Q: A protein surface that mixes greasy side chains with charged and polar ones poses a problem: a binder must cover the former without stranding the latter away from water. How does a nanobody manage that on tryptophanase from Mycobacterium?

The target sequence, possibly a single domain, is: MIDPPFISDADMAWSLIDAIKPCLTDYERTVAFVELGCGDGYLVIQRILTALVSTPSALPMAILAKLSRWLNGYAGSPEEPQLRMMLALICLRRCEARSRND

The starting nanobody is: EVQLVESGGGLVQAGGSLRLFCAASGFTVSNAIVAWLRQAPGKRREWVAMILTRGYTEYADSVKDRFTISRDNAKNTVSLQMNSLKPEDTAIYFCAANKLDSRGRLSFNAHWGQGTQVTVSS

In silico complex, binder last:
């Protein structure tokens, strides 16, 4: 099988926005749209991940898997260590929340 | 005031083992995420392993099952046990840390050590 294609910042940002769309105000959606239109998809992703670290939510497993694939495109970048730390913490806190609901 | 100091690097033959240490000051390693990264000559820096609060660990696929990250709260250190070393593991190894605040939030700025050289000869 061929490896999956590279996931762009814009594609990842839209996937995140769609996943949390019911929780966004009209203003927040407008800001995200403007940032994406300016080519600032990374800033949208960073803002959402920072919020998820602080207030964990039940992201679908498919979105978490997509985040992991997207992060592989940052291999070797200065941003990668912080991004991996944030994603790992989001996943851990999601798992901890599910354990309490058992 | 946060400092990270790596040690334990050196020359080792392929198939051998080495243990790296990351000594922290200015924060408690149990209240931080600590990671090891490495940079081989002429290559980009890559992540190797991380340990979160509560002891959860993750590893890069290239080192999984050969490397083990652990934390010693009494010495305020994080270590990386490296087994079955290969020449491709030759790199400068850095530790990096992010402290969690009282609300469980990560800072945006990771703190870095100066690195320790690991050389694996064939």
């Amino acid at each position: 099988m061929i490896d999956p294609p590279f996931i762009s910042d814009a594609d990842m940002a839209w996937s995140l926005i769609d996943a949390i769309k019911p929780c966004l105000t009209d203003y927040e959606r407008t800001v995200a749209f403007v940032e994406l239109g300016c080519g600032d998809g990374y800033l949208v992703i960073q803002r959402i991940l920072t919020a998820l670290v602080s207030t964990p939510s039940a992201l679908p497993m498919a979105i978490l898997a997509k985040l992991s694939r997207w992060l592989n495109g940052y291999a070797g970048s200065p941003e990668e260590p912080q991004l991996r730390m944030m994603l790992a913490l989001i996943c851990l806190r999601r798992c901890e929340a599910r354990s309490r609901n058992d | 005031e946060v400092q990270l100091v790596e040690s334990g690097g050196g020359l080792v033959q392929a198939g051998g083992s080495l243990r790296l240490f990351c000594a922290a000051s200015g924060f408690t390693v149990s209240n931080a995420i600590v990671a090891w990264l490495r940079q081989a000559p002429g290559k980009r820096r890559e992540w190797v392993a991380m340990i979160l609060t509560r002891g959860y660990t993750e590893y890069a696929d290239s080192v999984k099952d050969r490397f083990t990250i652990s934390r010693d709260n009494a010495k305020n250190t994080v270590s990386l046990q490296m087994n079955s070393l290969k020449p491709e593991d030759t790199a400068i190894y850095f530790c990096a840390a992010n402290k969690l605040d009282s609300r469980g939030r990560l800072s945006f700025n990771a703190h870095w050590g100066q690195g320790t050289q690991v050389t694996v000869s064939s």

A: We can compare each variant with the parent sequence, meaning the best design so far. All structures and outcomes here are predictions from a model, untested by experiment. Numbering is sequential along each chain and follows no antibody scheme.

Q: What does Arg54Thr + Glu58Asp do in the binder's CDR2 loop?

A: The starting nanobody has no reliable placement on the target, so its residues have no contacts to assign. This variant is inferior by the score. It too lacks a dependable pose, leaving the decline unexplained.

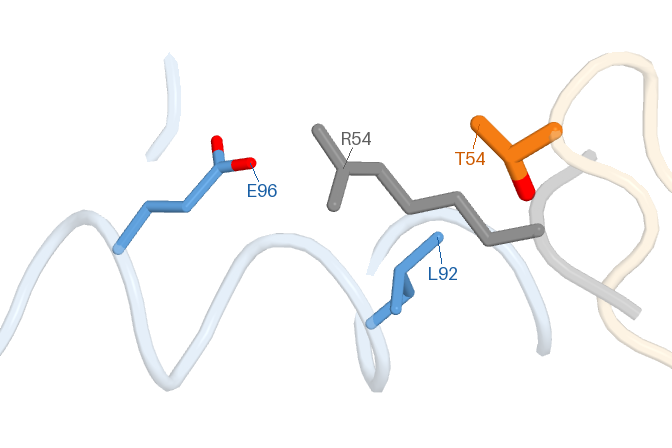
Arg54Thr with target Leu92 and Glu96, showing the old side chain in gray, the new one in orange and target residues in blue. These views use one predicted model apiece and draw its polar contacts as dashes; only those that persist from model to model count as bonds in the text.

Q: And Arg54Lys + Ala96Lys, in CDR2 and CDR3?

A: Keeping one positive charge and adding another is predicted to impair binding. The placement stays uncertain, and neither edit can be singled out.

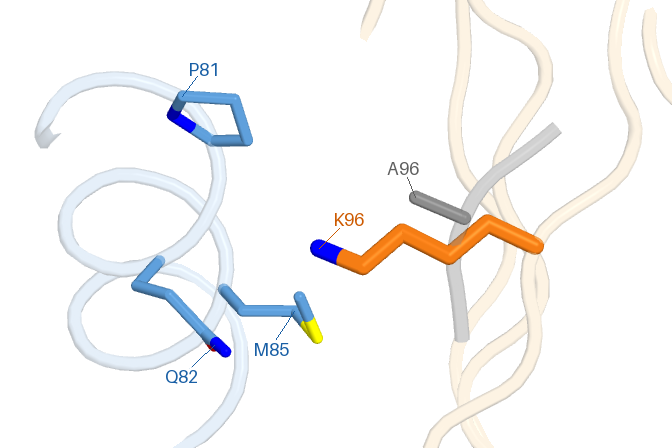
Ala96Lys with target Pro81, Gln82 and Met85.

Q: What about shortening a leucine in each of those loops, with Leu52Val + Leu106Thr?

A: By the score, that is inferior. Both edits remove hydrophobic surface, but there is no trustworthy pose to link that loss to the result.

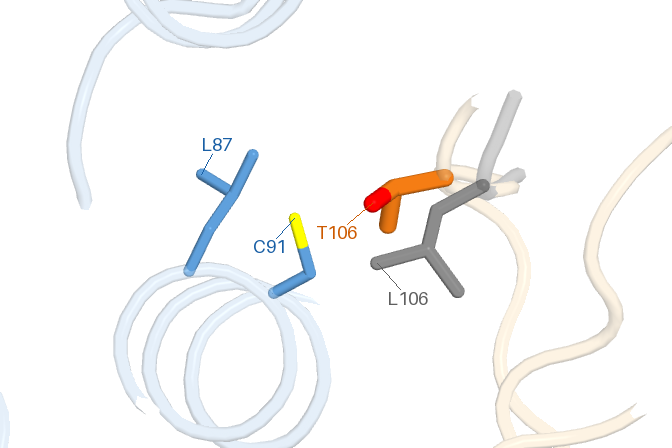
Leu106Thr with target Leu87 and Cys91, the old binder overlaid on the new pose.

Q: Tyr56Gln + Ser107Asn puts amides in CDR2 and CDR3. How does it fare?

A: It is predicted to impair binding. Amides can donate and accept hydrogen bonds, but the complex is too uncertain to identify any partners.

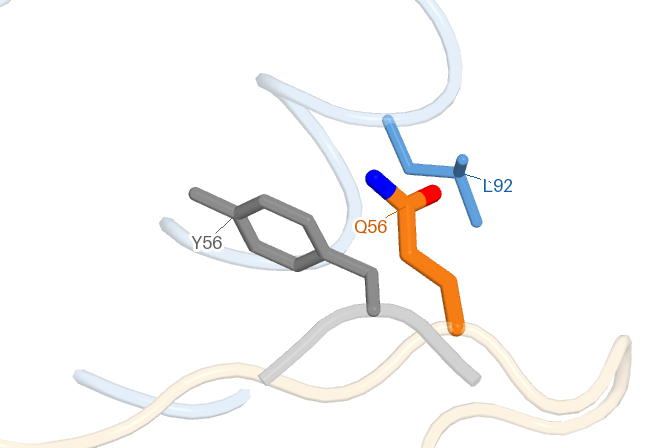
Tyr56Gln with target Leu92.

Q: What of Ile33Met + Ala96Ile?

A: A more flexible side chain in CDR1, together with a bulkier one in CDR3, is inferior by the score. Again, no settled pose offers an explanation.

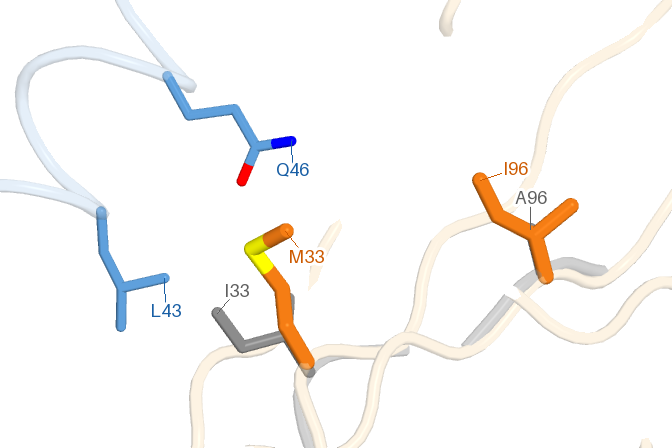
Ile33Met + Ala96Ile with target Leu43 and Gln46, the old binder overlaid on the new pose.

Q: Leu52Ile + Arg54Phe makes CDR2 more hydrophobic. What follows?

A: The pair is predicted to impair binding, and the nanobody's position remains unresolved.

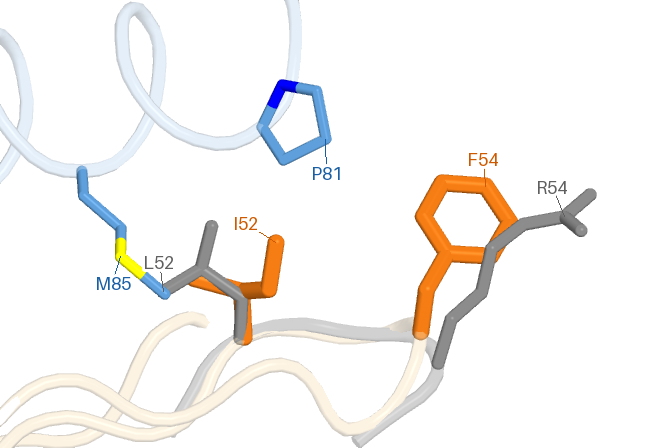
Leu52Ile + Arg54Phe with target Pro81 and Met85, the old binder overlaid on the new pose.

Q: And Ala35Ser + Arg105Lys, adding a hydroxyl in CDR1 and exchanging basic residues in CDR3?

A: This is inferior by the score, with no credible contacts to interpret. The starting nanobody is still the parent sequence.

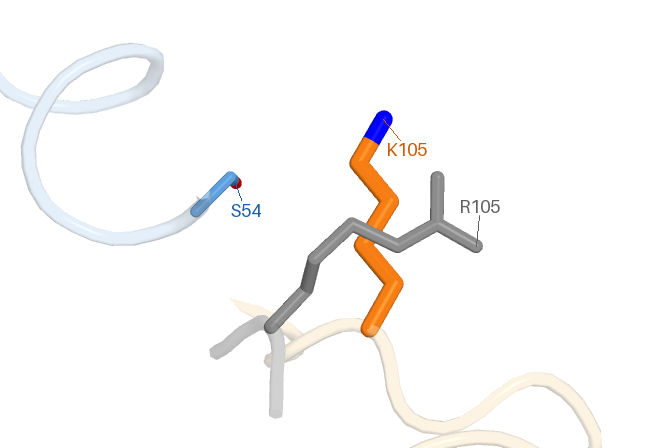
Arg105Lys with target Ser54.

Q: What happens with Ser107Gly + Phe108Pro in CDR3?

A: Neither old residue has an assignable partner. The variant is superior by the score and becomes the parent sequence. A defined pose now appears, in which the backbone of Gly107 hydrogen-bonds to target Gln82 and Pro108 grazes the same residue. Glycine permits unusual backbone angles while proline restricts them, so together they may shape a turn that presents the main chain to the target.

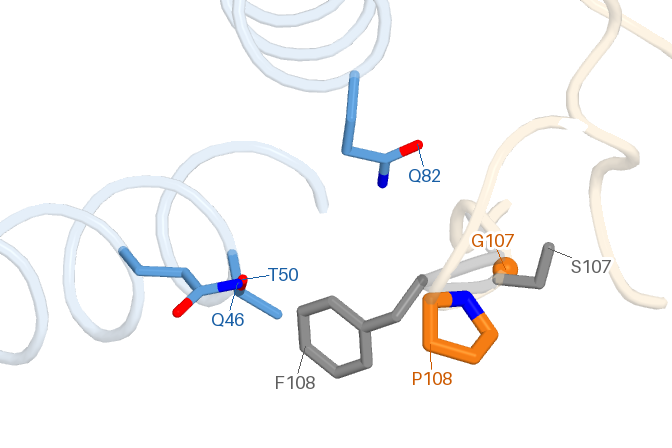
Ser107Gly + Phe108Pro with target Gln46, Thr50 and Gln82.

Q: Suppose those two residues beside target Gln82 change again, as Gly107Gln + Pro108Phe?

A: That is predicted to impair binding greatly, and the pose is no longer reliable. This fits the idea of a glycine-proline turn, without separating the two residues' roles.

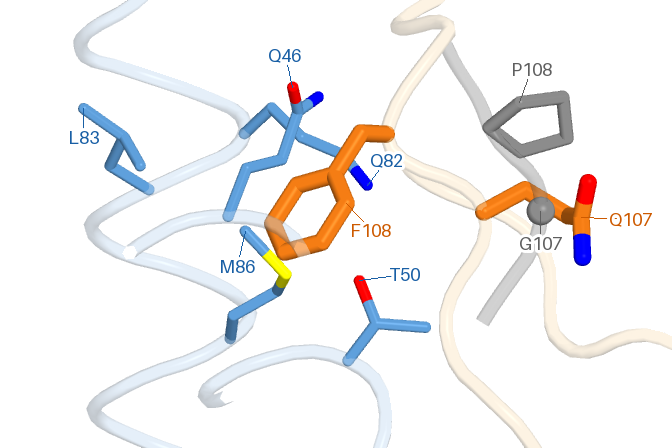
Gly107Gln + Pro108Phe overlaid on the earlier pose, with target residues including Gln82, Leu83 and Met86.

Q: How about Lys99Ile + Leu100Ile, earlier in CDR3?

A: Lys99 has no consistent contact, while Leu100 just brushes target Leu89 and Arg93. The pair is predicted to improve binding and is carried forward. Ile100 rests against target Leu89, and Ile99 still has no regular partner. Elsewhere, binder Arg44 loses its hydrogen bond to the backbone of target Ala75, and binder Arg105 leaves target Ser54. A closer hydrophobic fit may outweigh those losses, though removing the lysine could also matter.

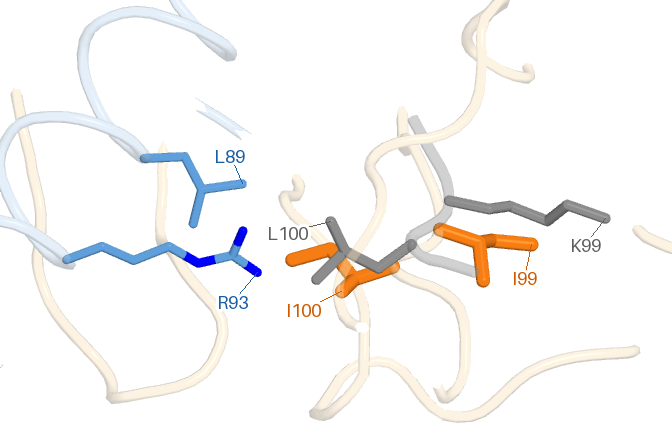
Lys99Ile + Leu100Ile with target Leu89 and Arg93.

Q: What does Gly107Thr do on its own?

A: It replaces the glycine whose backbone bonds to target Gln82. The result is far inferior by the score, with no dependable pose. This isolates position 107, where a branched side chain probably resists the backbone shape the loop needs.

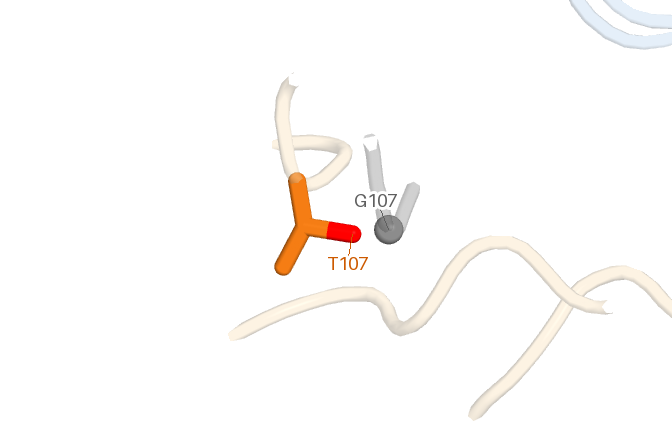
Gly107Thr, with no target residue near enough to be drawn.

Q: And Ile100Gln + Gly104Tyr, also in CDR3?

A: Ile100 lies against target Leu89, and the Gly104 backbone hydrogen-bonds to target Arg93. Changing both is predicted to impair binding severely. The placement becomes uncertain, perhaps because a polar amide suits the leucine poorly, or because tyrosine crowds the loop.

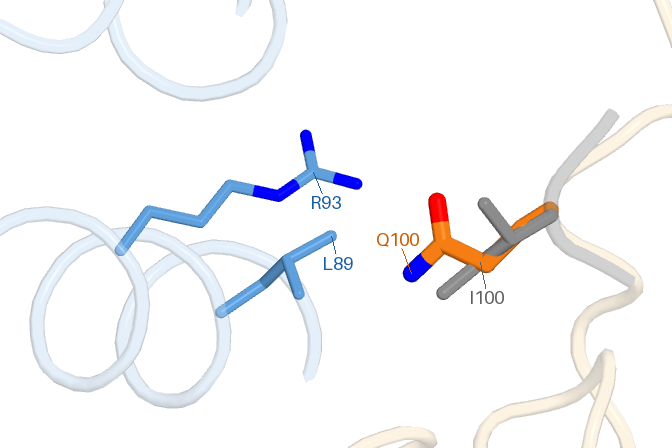
Ile100Gln overlaid on the earlier pose, with target Leu89 and Arg93.

Q: What about Ala110Pro, toward the end of CDR3?

A: Ala110 makes no persistent contact with the target. Proline is superior by the score and joins the parent sequence. Its ring nestles against target Gln82 and Met85, and the backbone of binder Pro108 gains a hydrogen bond to that glutamine, although binder Met50 loses its contact with target Met85. Proline plausibly supplies nonpolar surface while steadying the neighbouring backbone.

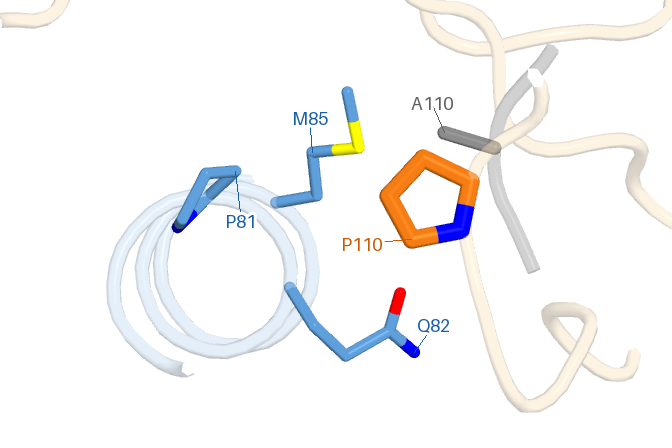
Ala110Pro with target Pro81, Gln82 and Met85.

Q: Back in CDR2, how does Met50Leu + Arg54His compare?

A: Met50 sits against target Arg84 and Ala88, while Arg54 lies along target Glu96 and forms a salt bridge with it. By the score, the variant is far inferior. Leu50 retains only the Ala88 contact, and His54 scarcely reaches Glu96. Histidine is shorter than arginine and usually neutral, so the lost salt bridge is a likely cause, though reduced packing at 50 may contribute.

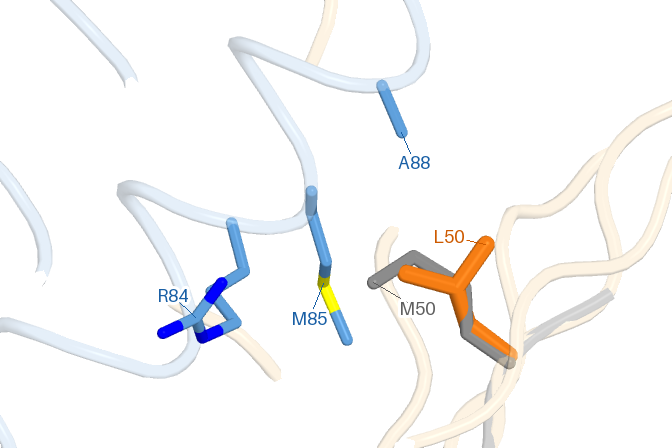
Met50Leu with target Arg84, Met85 and Ala88.

Q: And Val29Ser + Met50Gln?

A: Val29, in CDR1, has no stable target contact, and Met50 again starts against target Arg84 and Ala88. These edits are predicted to improve binding, and both are kept. Gln50 still leans on Arg84 and also hydrogen-bonds to its backbone, while Ser29 gains no partner. Glamine-sized reach resembles methionine's, and the polar tip may explain the gain, but an indirect effect of Ser29 cannot be excluded.

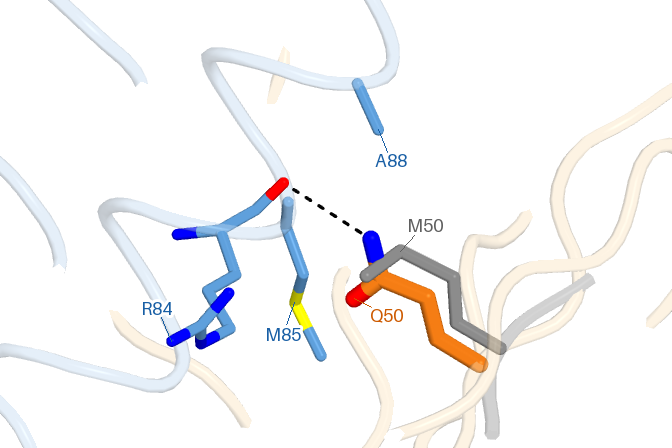
Met50Gln with target Arg84, Met85 and Ala88.

Q: What if the glycine moves along CDR3, with Gly107Glu + Asn109Gly?

A: Gly107 has its backbone bond to target Gln82, which Asn109 only skims. The variant is inferior by the score. A pose survives, but both new residues merely graze Gln82, and binder Asn98 and Pro108 lose their hydrogen bonds to it. Target Met85 loses binder Leu106 and meets Gln50 and Asn98 instead. The loop seems to rearrange, with new packing failing to repay the lost bonds.

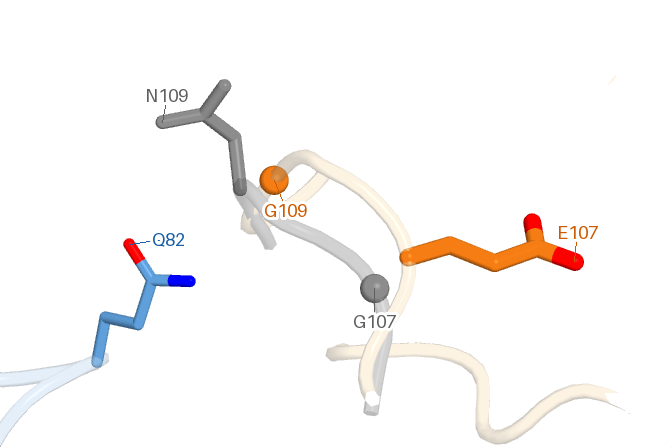
Gly107Glu + Asn109Gly with target Gln82.

Q: How does the nearby glycine respond to Gly104Gln?

A: Gly104 bonds through its backbone to target Arg93. The variant is about level by the score, so the parent sequence stays. Gln104 keeps that bond and adds another to the same arginine. The extra bond may only offset the cost of shedding water and immobilizing a flexible side chain.

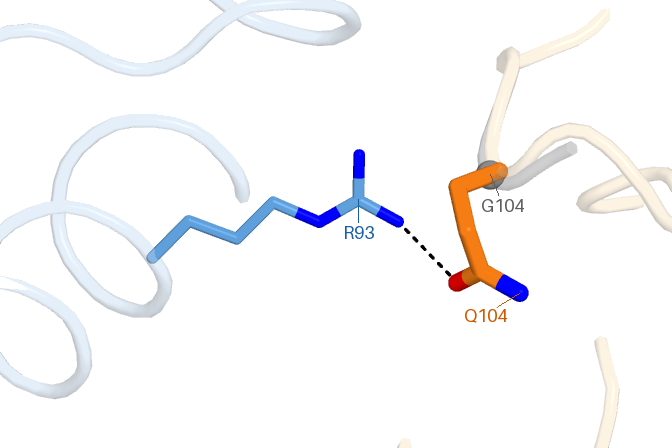
Gly104Gln with target Arg93.

Q: What comes of Leu106Val + Pro108Gly in the same loop?

A: Leu106 fits against target Met85, Met86 and Leu89, and the Pro108 backbone bonds to target Gln82. The pair is predicted to impair binding sharply, leaving no reliable placement. Valine may be too short to span that hydrophobic patch, and glycine may loosen the turn; either could be responsible.

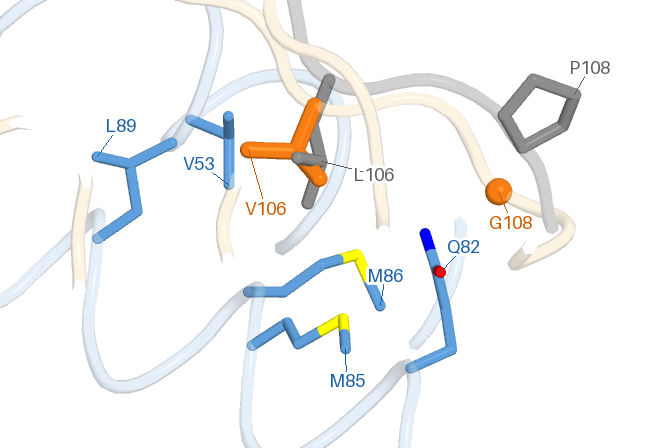
Leu106Val + Pro108Gly overlaid on the earlier pose, with target Val53, Gln82, Met85, Met86 and Leu89.

Q: And Glu58Leu in CDR2?

A: Glu58 makes only glancing contact with target Ala88. Leucine is far inferior by the score, and the pose becomes uncertain. So light a contact does not explain so large a loss.

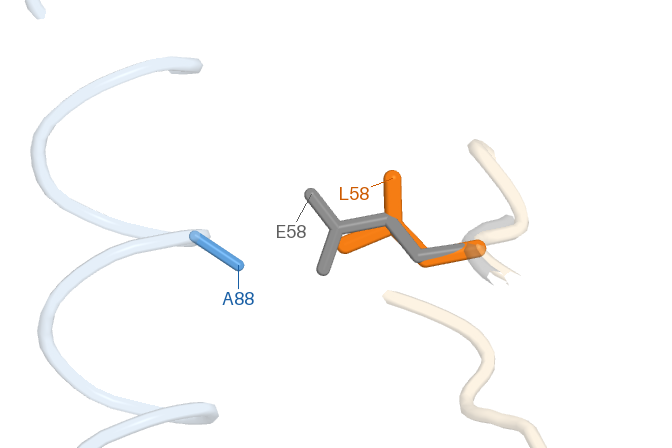
Glu58Leu overlaid on the earlier pose, with target Ala88.

Q: Which design is best overall?

A: The one carrying Val29Ser + Met50Gln + Lys99Ile + Leu100Ile + Ser107Gly + Phe108Pro + Ala110Pro. It is far superior to the start by the score, and its interface is predicted with moderate confidence.

Its sequence is: EVQLVESGGGLVQAGGSLRLFCAASGFTSSNAIVAWLRQAPGKRREWVAQILTRGYTEYADSVKDRFTISRDNAKNTVSLQMNSLKPEDTAIYFCAANIIDSRGRLGPNPHWGQGTQVTVSS

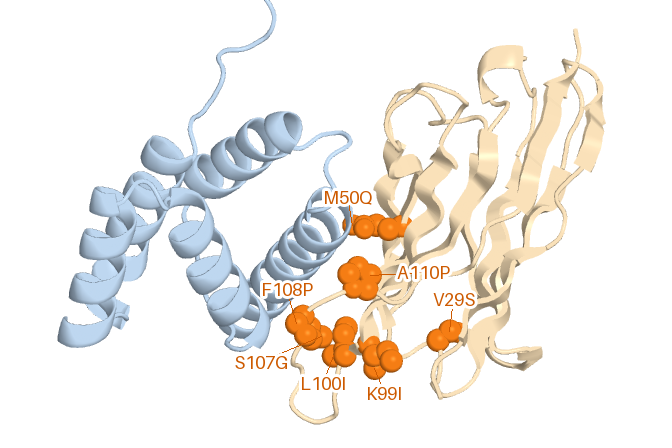
The whole final complex, with the target pale blue, the binder pale orange and side chains that differ from the start as orange spheres.

Q: What does this target want from a binder, then?

A: The predictions favor nonpolar cover for its helical patch. Binder Leu106 meets target Met85, Met86 and Leu89, with Ile33, Ile100 and Pro110 sharing parts of that surface, while binder Leu52 covers target Ala88 and Leu92. The framework takes part too: Leu37 and Trp112 meet target Pro81, Trp47 meets target Arg84, and Arg44 meets target Gly76.

Around the patch, they favor well-placed polar partners. Target Gln82 bonds to binder Asn98 and the backbone of Gly107 and Pro108, and target Arg93 to the backbone at binder position 104, where glycine and glutamine do about equally well. An amide at binder position 50 reaches the backbone of target Arg84, and the long, positive Arg54 pairs with target Glu96.

The predictions most clearly disfavor replacing binder Gly107 or putting leucine in place of Glu58. On the less specific evidence of paired edits, they also argue against shortening Leu106, making position 100 polar, or giving up Pro108 or Arg54.